Designing a minibinder for SufU

The target is the Fe-S cluster assembly sulfur transfer protein SufU from Komagataeibacter.

Target sequence: MAQDDLYRTVVLQRAKVPHYAGPLAEANMQGQGTNPLCGDRVHLHAVVDAQGRIDRIRHETRGCAICAASADLMAEGVTGQEPARIRQIHADLATAVETGRAPEGLGELSAFAPLHRHRSRIRCAMLPWTALIEMLNDDRDR

Starting binder sequence: SPEAEFLKDLLIISILRFLKFNPKNEEAVRVAEKLLKFLYKNGEKLTVEELEKLISEFERFMAEVENQ

Modelled complex:
């Protein structure tokens, strides 16, 4: 009930008025993800420091409202974080959307937990995170 | 229901975003605007199941536009 109200409010607001949308001219890393079944597309632009922390990140999204909201909340939640913490947040979000139970420390991303009742929408929420993790994996391997 | 209203609002926002990013694709704009008008007229009567189906159909439409 209160969690469902937060879910509705946060998701709709960030889809409408993203805080982290746009290009980032000083970006030193790029990421992208697509879902050809629904037309979702995400481009990520990040400044990553020598320790692997995300100093700044912006996204450019096309597609559904949930994908847009997820990318924006992701950008907010990972700013200042190191890869190990980012991987943990990704795993915790996956648990929340699959089970409806948000692990502690997920913050506003817990707003996606009610998606466990709308299983066709889970992919939309996870696409920006998949793009981010792949971007970070490519950096470490290269 | 609150759930149906949420899904309706999600679809409306997705359509508005689509229109923002595809302003010069005249056929796509016509399809999207027709769906908006339908939702304005009938959206309060739609069930969760009907709204999920419309969302899925609009997603397929968006994917087709991206593939052209």
């Amino acid at each position: 009930m209160a969690q469902d109200d937060l879910y509705r409010t946060v998701v709709l607001q960030r889809a409408k008025v993203p805080h982290y949308a746009g290009p980032l001219a000083e970006a030193n890393m790029q990421g992208q993800g697509t879902n050809p079944l629904c037309g979702d597309r995400v481009h990520l632009h990040a400044v990553v420091d020598a320790q692997g922390r995300i100093d700044r990140i912006r996204h450019e999204t096309r597609g559904c409202a949930i994908c847009a909201a997820s990318a924006d909340l992701m950008a907010e939640g990972v700013t200042g974080q190191e890869p190990a913490r980012i991987r943990q947040i990704h795993a915790d979000l996956a648990t929340a959307v699959e089970t409806g139970r948000a692990p502690e420390g997920l913050g506003e991303l817990s707003a996606f937990a009610p998606l466990h009742r709308h299983r066709s929408r889970i992919r939309c929420a996870m696409l920006p995170w998949t793009a981010l993790i792949e971007m970070l994996n490519d950096d470490r391997d290269r | 229901s609150p759930e149906a209203e949420f899904l309706k609002d999600l679809l409306i926002i997705s359509i508005l975003r689509f229109l923002k990013f595809n302003p010069k694709n005249e056929e796509a704009v016509r399809v999207a605007e027709k769906l908006l008008k339908f939702l304005y007229k009938n959206g309060e009567k739609l069930t969760v199941e009907e709204l999920e189906k419309l969302i899925s159909e609009f997603e397929r439409f968006m994917a087709e536009v991206e593939n052209q």

All structures here, and all verdicts on whether binding rises, falls or holds, are computed rather than measured.

Trial 1. The binder takes leucine in place of Phe6 and valine in place of Met62. Phe6, on helix 1, rests against target Tyr7, Arg8, Val11 and Leu12, while Met62, on helix 3, covers target Gly63. The predicted effect is strongly negative, and the starting design stays. Leu6 reaches only target Arg8, and Val62 has no stable partner. Both smaller side chains probably leave surface uncovered, though their shares of the loss cannot be separated.

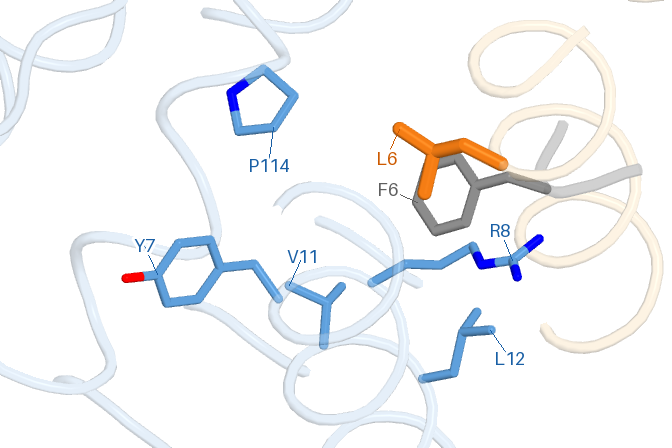
Leucine (orange) in place of Phe6 (gray), with target Tyr7, Arg8, Val11 and Leu12 (blue). Here and below, any dashes link polar atoms that lie close in one sampled model; the text counts only contacts that most of the models share.

Trial 2. Helix 1 receives tryptophan in place of Glu5 and methionine in place of Leu10. Glu5 forms a salt bridge with target Arg8, and Leu10 lies against target Leu12 and Ile66. Predicted binding is essentially unchanged, so neither is kept. Trp5 only grazes target Arg8, and Met10 meets target Ala65 and Ile66. The salt bridge seems dispensable, and methionine plausibly preserves the nonpolar contact.

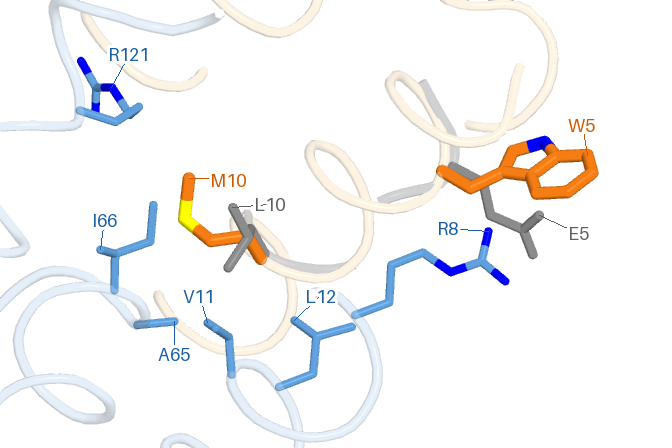
Tryptophan in place of Glu5 and methionine in place of Leu10, near target Arg8, Leu12, Ala65 and Ile66.

Trial 3. Tyrosine goes in place of Asp9, which touches target Leu12 from helix 1. The predicted effect is neutral, and Asp9 remains. Tyr9 touches the same leucine, and binder Ser14 gains contact with target Cys64. The ring apparently finds little extra to bury.

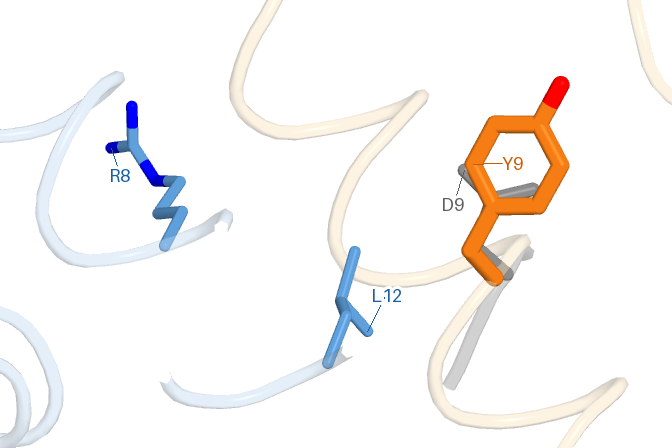
Tyrosine in place of Asp9, beside target Arg8 and Leu12.

Trial 4. Helix 3 takes valine in place of Glu59, which contacts target Cys38 and forms a salt bridge with target Arg121. The prediction is negative, and the replacement is dropped. Val59 still meets the cysteine but cannot pair with the arginine, so the missing charge is the likely cost.

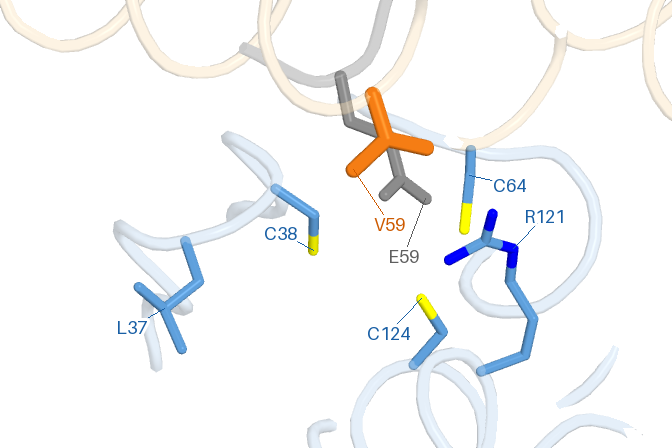
Valine in place of Glu59, near target Cys38, Cys64 and Arg121.

Trial 5. The replacements are methionine in place of Glu5 and aspartate in place of Glu66. Glu5 pairs with target Arg8, and Glu66, late in helix 3, with target Arg41 and Arg62. Together they are neutral in the prediction and are set aside. Met5 makes no lasting contact, Asp66 bridges only to target Arg41, and binder Ile13 loses target Lys16. The two lost salt bridges appear to matter little.

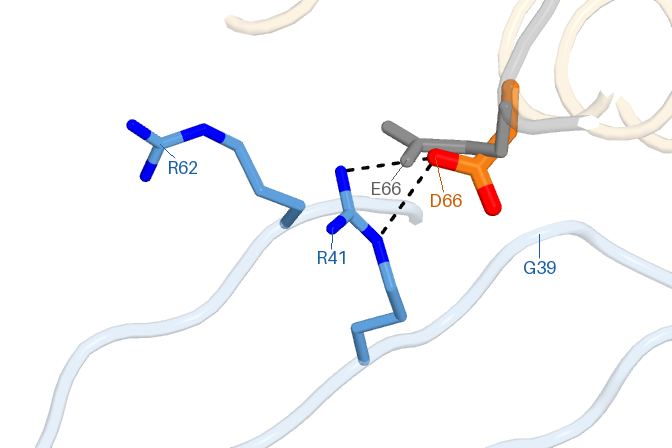
Aspartate in place of Glu66, with target Gly39, Arg41 and Arg62.

Trial 6. Alanine goes in place of Met62, the residue covering target Gly63. The predicted effect is negative, so methionine stays. Ala62 falls short of the target, binder Leu10 trades target Leu12 for Ala65, and binder Arg17 leaves target Ala68. Valine also loses contact here, suggesting that this position needs a long side chain.

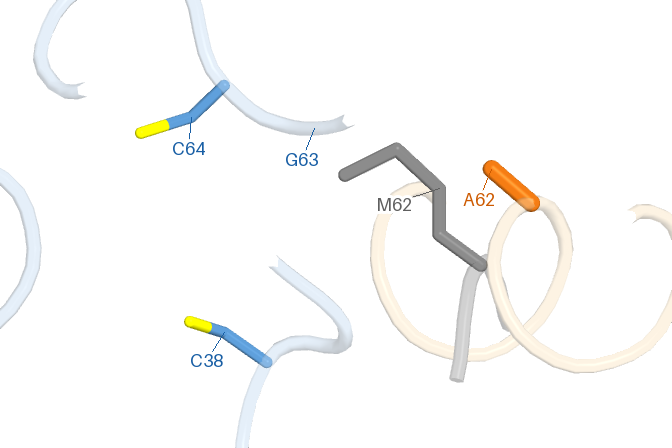
Alanine in place of Met62, facing target Cys38, Gly63 and Cys64.

Trial 7. Helix 1 takes histidine in place of Phe21, which leans on target Arg62 and hydrogen-bonds to it through the binder backbone. The predicted effect is positive, and this becomes the best design so far. His21 keeps both interactions, and binder Glu66 gains contact with target Gly39. A smaller, more polar ring may suit the arginine's surroundings, but the nearly identical contacts do not settle the cause.

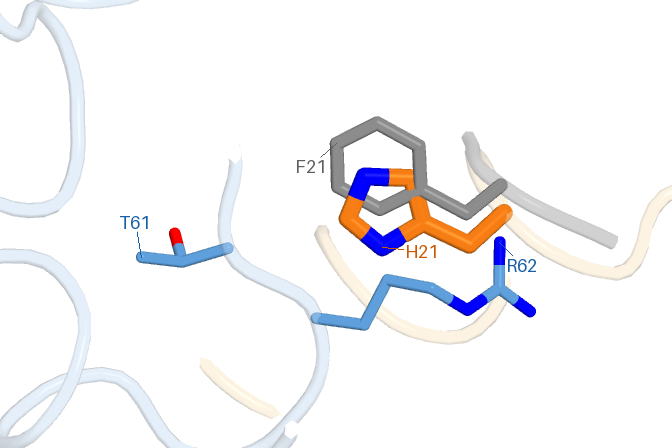
Histidine in place of Phe21, beside target Thr61 and Arg62.

Trial 8. Histidine in place of Phe6 comes with alanine in place of Glu59. Phe6 currently touches target Arg8, Val11 and Leu12, and Glu59 engages target Cys38 and Arg121. A large negative effect is predicted, and both are discarded. The binder can no longer be placed reliably on the target. Making one contact more polar while removing a salt bridge may loosen both helices at once.

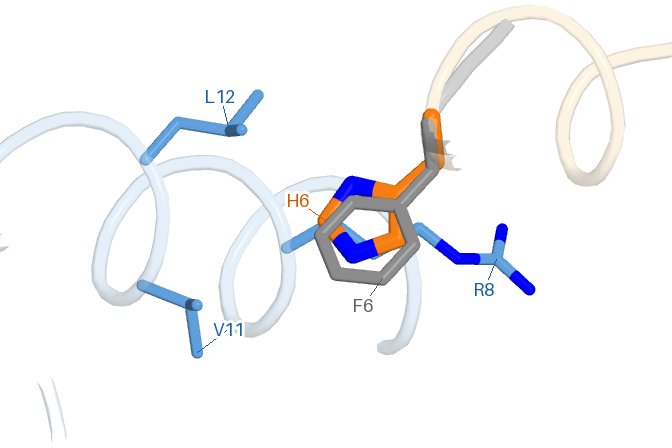
Histidine in place of Phe6, overlaid on the earlier design's pose, with target Arg8, Val11 and Leu12.

Trial 9. Asparagine goes in place of Glu52, a helix 3 residue that touches and hydrogen-bonds to target His118. The prediction is positive, and Asn52 is carried forward. It hydrogen-bonds to target Arg121 instead, while binder Glu3 loses its bond to target His118. The shorter, neutral amide may fit this spot more comfortably.

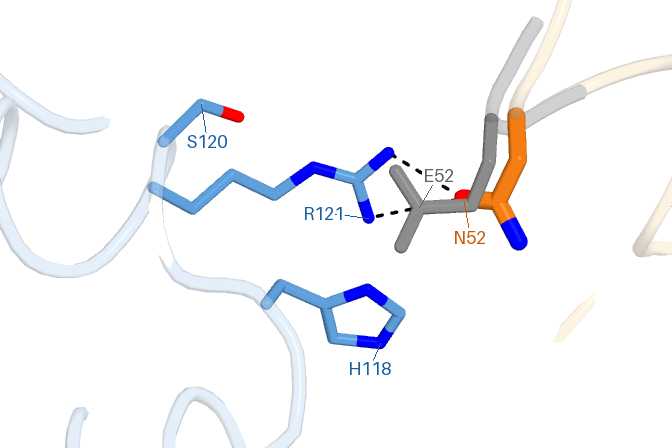
Asparagine in place of Glu52, near target His118, Ser120 and Arg121.

Trial 10. The binder takes glutamine in place of Leu10, which sits against target Leu12 and Ile66. The predicted effect is strongly negative, and leucine is retained. No dependable bound arrangement emerges. Since the similarly sized methionine is tolerated in trial 2, the likely problem is burying a polar amide against nonpolar side chains.

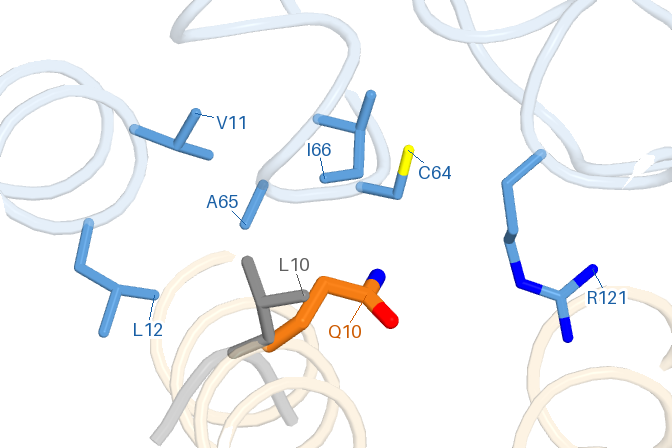
Glutamine in place of Leu10, with target Leu12, Ala65 and Ile66.

Trial 11. Helix 1 receives arginine in place of Pro2 and aspartate in place of Ser14. Pro2 skims target Asp5 and Arg8, and Ser14 hydrogen-bonds to the backbone of target Ala65. The pair has a positive predicted effect and enters the best design so far. Arg2 forms a salt bridge with target Asp5. Asp14 keeps the backbone bond and touches target Cys64, while binder Ile13 loses target Ala15. Either the new charge pair or a stronger hydrogen-bond acceptor at position 14 could explain the gain.

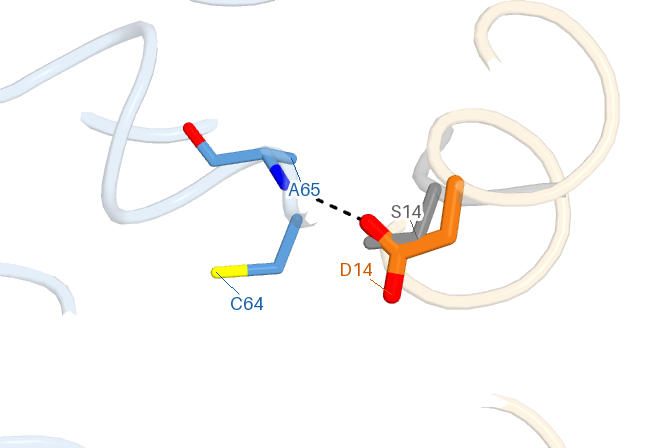
Aspartate in place of Ser14, beside target Cys64 and Ala65.

Trial 12. Tyrosine goes in place of Phe6, and aspartate in place of Ser56. Phe6 contacts target Tyr7, Arg8, Val11 and Leu12, whereas Ser56 on helix 3 has no regular partner. The computed effect is positive, and both are kept. Tyr6 holds target Arg8 and Leu12, Asp56 forms a salt bridge with target Arg121, and the backbone of binder Asn52 bonds to that arginine too. Binder Leu10 and Ile13 regain target Leu12 and Ala15, while binder Asn22 and Met62 lose target Arg62 and Gly63, respectively. Closer engagement of the target's Arg121 is a plausible cause, but neither replacement is tested alone.

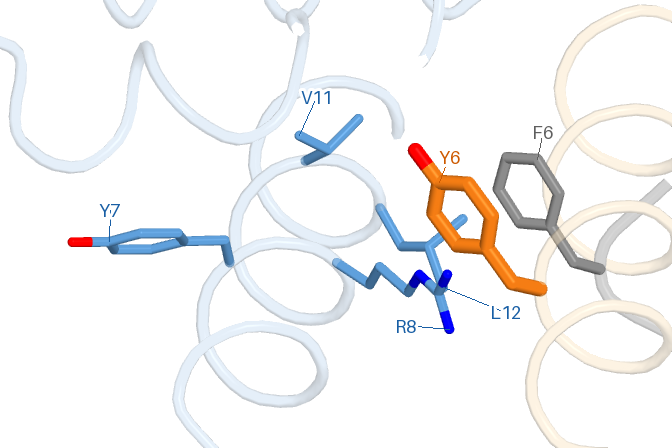
Tyrosine in place of Phe6, with target Tyr7, Arg8, Val11 and Leu12.

Trial 13. The replacements are threonine in place of Asp14 and alanine in place of Glu66. Asp14 engages target Cys64 and Ala65, and Glu66 touches target Gly39 and bridges to target Arg41 and Arg62. Predicted binding holds level, and neither is adopted. Thr14 reproduces the aspartate's contacts, but Ala66 loses both salt bridges and binder Asn67 loses its bond to target Pro36. Contacts regained by binder Arg17 and Met62, with target Ala68 and Gly63, may compensate.

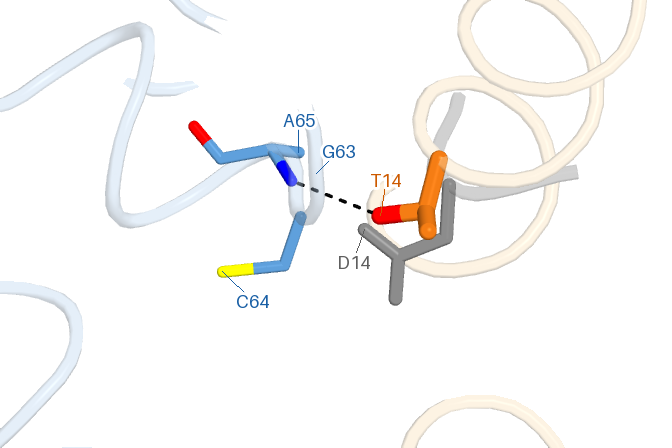
Threonine in place of Asp14, near target Gly63, Cys64 and Ala65.

Trial 14. Helix 1 takes alanine in place of Ile13, which touches target Leu12, Ala15, Lys16 and Ala65. The predicted effect is neutral, and isoleucine stays. Ala13 merely brushes target Ala65. The contacts do not explain why losing so much packing costs so little.

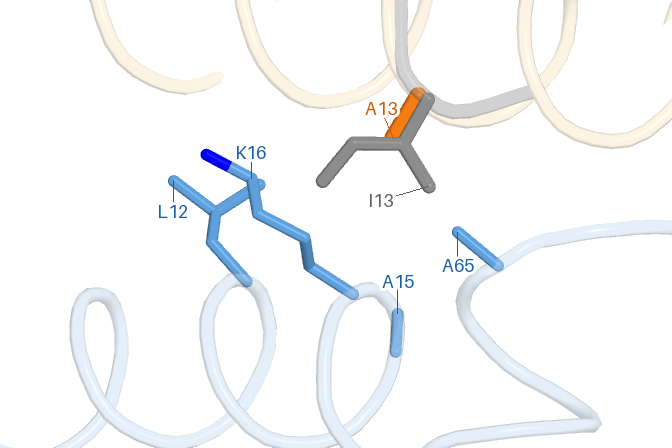
Alanine in place of Ile13, with target Leu12, Ala15, Lys16 and Ala65.

Trial 15. Helix 3 receives tyrosine in place of Ile55 and valine in place of Ala63. Ile55 rests on target Arg121, and Ala63 on target Cys38. The prediction is sharply negative, so both are dropped. Each new residue keeps its partner, but binder Arg17 and His21 lose hydrogen bonds to target Thr61 and Arg62, and binder Met62 leaves target Cys64. New bonds form elsewhere, from binder Tyr6 and Asn52 to target Ala111 and His118. Extra bulk at either position may push the binder into a poorer fit.

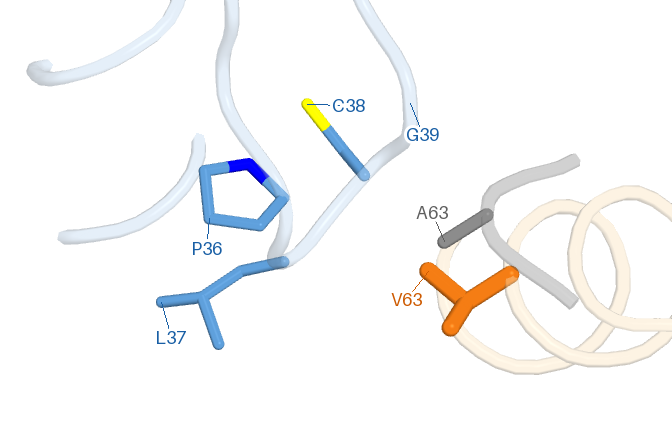
Valine in place of Ala63, against target Pro36, Leu37, Cys38 and Gly39.

Trial 16. Asparagine goes in place of Arg2, the salt-bridge partner of target Asp5. Little change is predicted, and arginine remains. Asn2 only skims target Asp5 and Arg8. The bridge therefore looks optional, which indirectly points to binder Asp14 as the more useful replacement in trial 11.

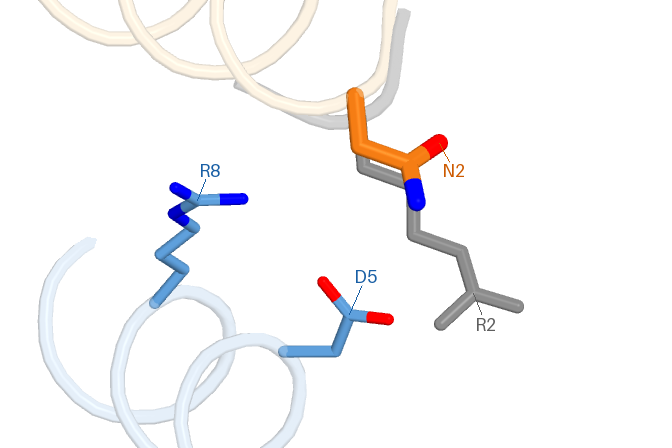
Asparagine in place of Arg2, near target Asp5 and Arg8.

Trial 17. Helix 1 takes leucine in place of Arg17, which hydrogen-bonds to the target's Thr61 side chain and its backbone at Thr61 and Gly63. The computed effect is neutral, and Arg17 is kept. Leu17 lies against target Ala65, while binder Asn22 and Glu66 add contacts with target Arg62. These gains may offset the lost hydrogen bonds.

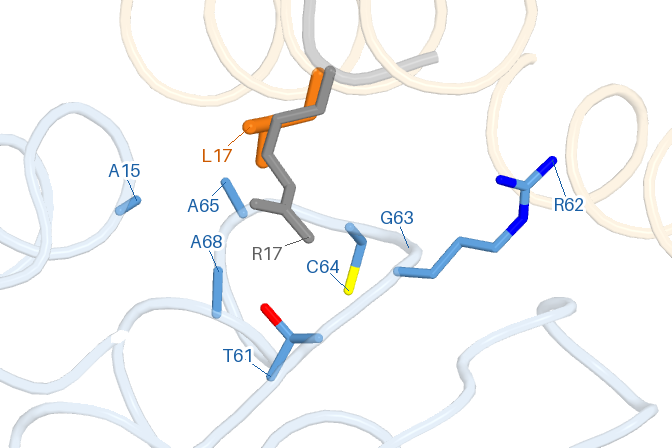
Leucine in place of Arg17, with target Thr61, Arg62, Gly63 and Ala65.

Trial 18. Phenylalanine goes in place of Tyr6, and glutamate in place of Asp14. Tyr6 contacts target Arg8 and Leu12, and Asp14 touches target Cys64 and bonds to the target backbone at Ala65. The predicted effect is strongly negative, and the best design so far stands. Phe6 recovers target Tyr7 and Val11, and Glu14 keeps the backbone bond. However, binder Ile13 leaves target Ala65, binder Arg17 and Asn52 lose hydrogen bonds with target Gly63 and Arg121, and binder Arg2 approaches the like-charged target Arg8. Because phenylalanine serves in earlier designs, the longer glutamate is the likelier cause, though it is not isolated.

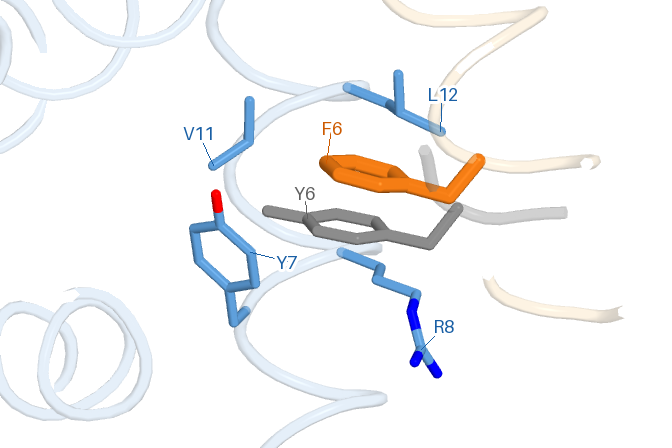
Phenylalanine in place of Tyr6, beside target Tyr7, Arg8, Val11 and Leu12.

Trial 19. Phenylalanine goes in place of Glu3, which by now only grazes target Arg8 from the start of helix 1. The prediction shows no real change, and glutamate stays. Phe3 settles against that arginine, but the contact is probably too peripheral to help.

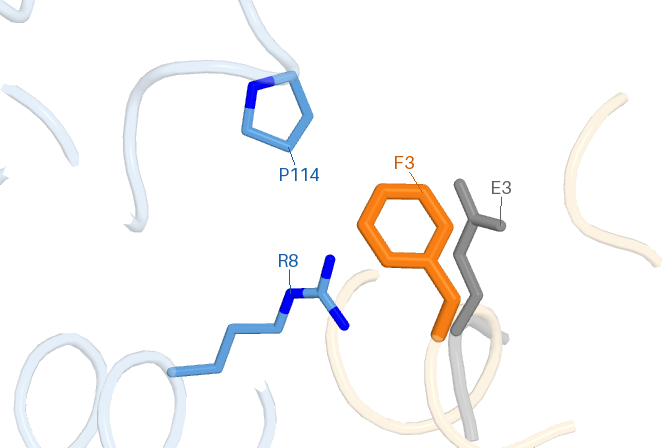
Phenylalanine in place of Glu3, near target Arg8 and Pro114.

The best design overall comes from trial 12 and carries Arg2, Tyr6, Asp14, His21, Asn52 and Asp56. Its predicted binding is far better than that of the starting design, and its interface is modelled with confidence.

Final binder sequence: SREAEYLKDLLIIDILRFLKHNPKNEEAVRVAEKLLKFLYKNGEKLTVEELNKLIDEFERFMAEVENQ

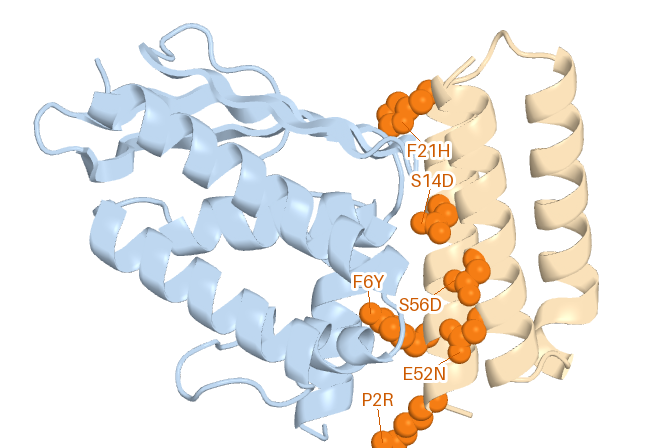
The final complex, with the target pale blue, the binder pale orange and the side chains that differ from the start as orange spheres.

On binder helix 1, the predictions favor phenylalanine or tyrosine at position 6, against target Arg8 and Leu12, and leucine or methionine at position 10, against target Ile66. Position 14 suits a short hydrogen-bonding residue, aspartate or threonine, at the backbone of target Ala65. At position 21, histidine is preferred to phenylalanine beside target Arg62.

On helix 3, they favor polar and acidic residues around target Arg121: asparagine at 52, glutamate at 59 and probably aspartate at 56. Position 62 appears to need the reach of methionine to meet target Gly63 or Cys64. Binder positions 2, 3, 5, 9, 13, 17 and 66 tolerate the replacements tried, even where contacts disappear.

The predictions disfavor a polar residue at 10, a short one at 62 and loss of the acid at 59. On evidence from paired replacements only, they also argue against leucine or histidine at 6, glutamate at 14, and added bulk at 55 and 63.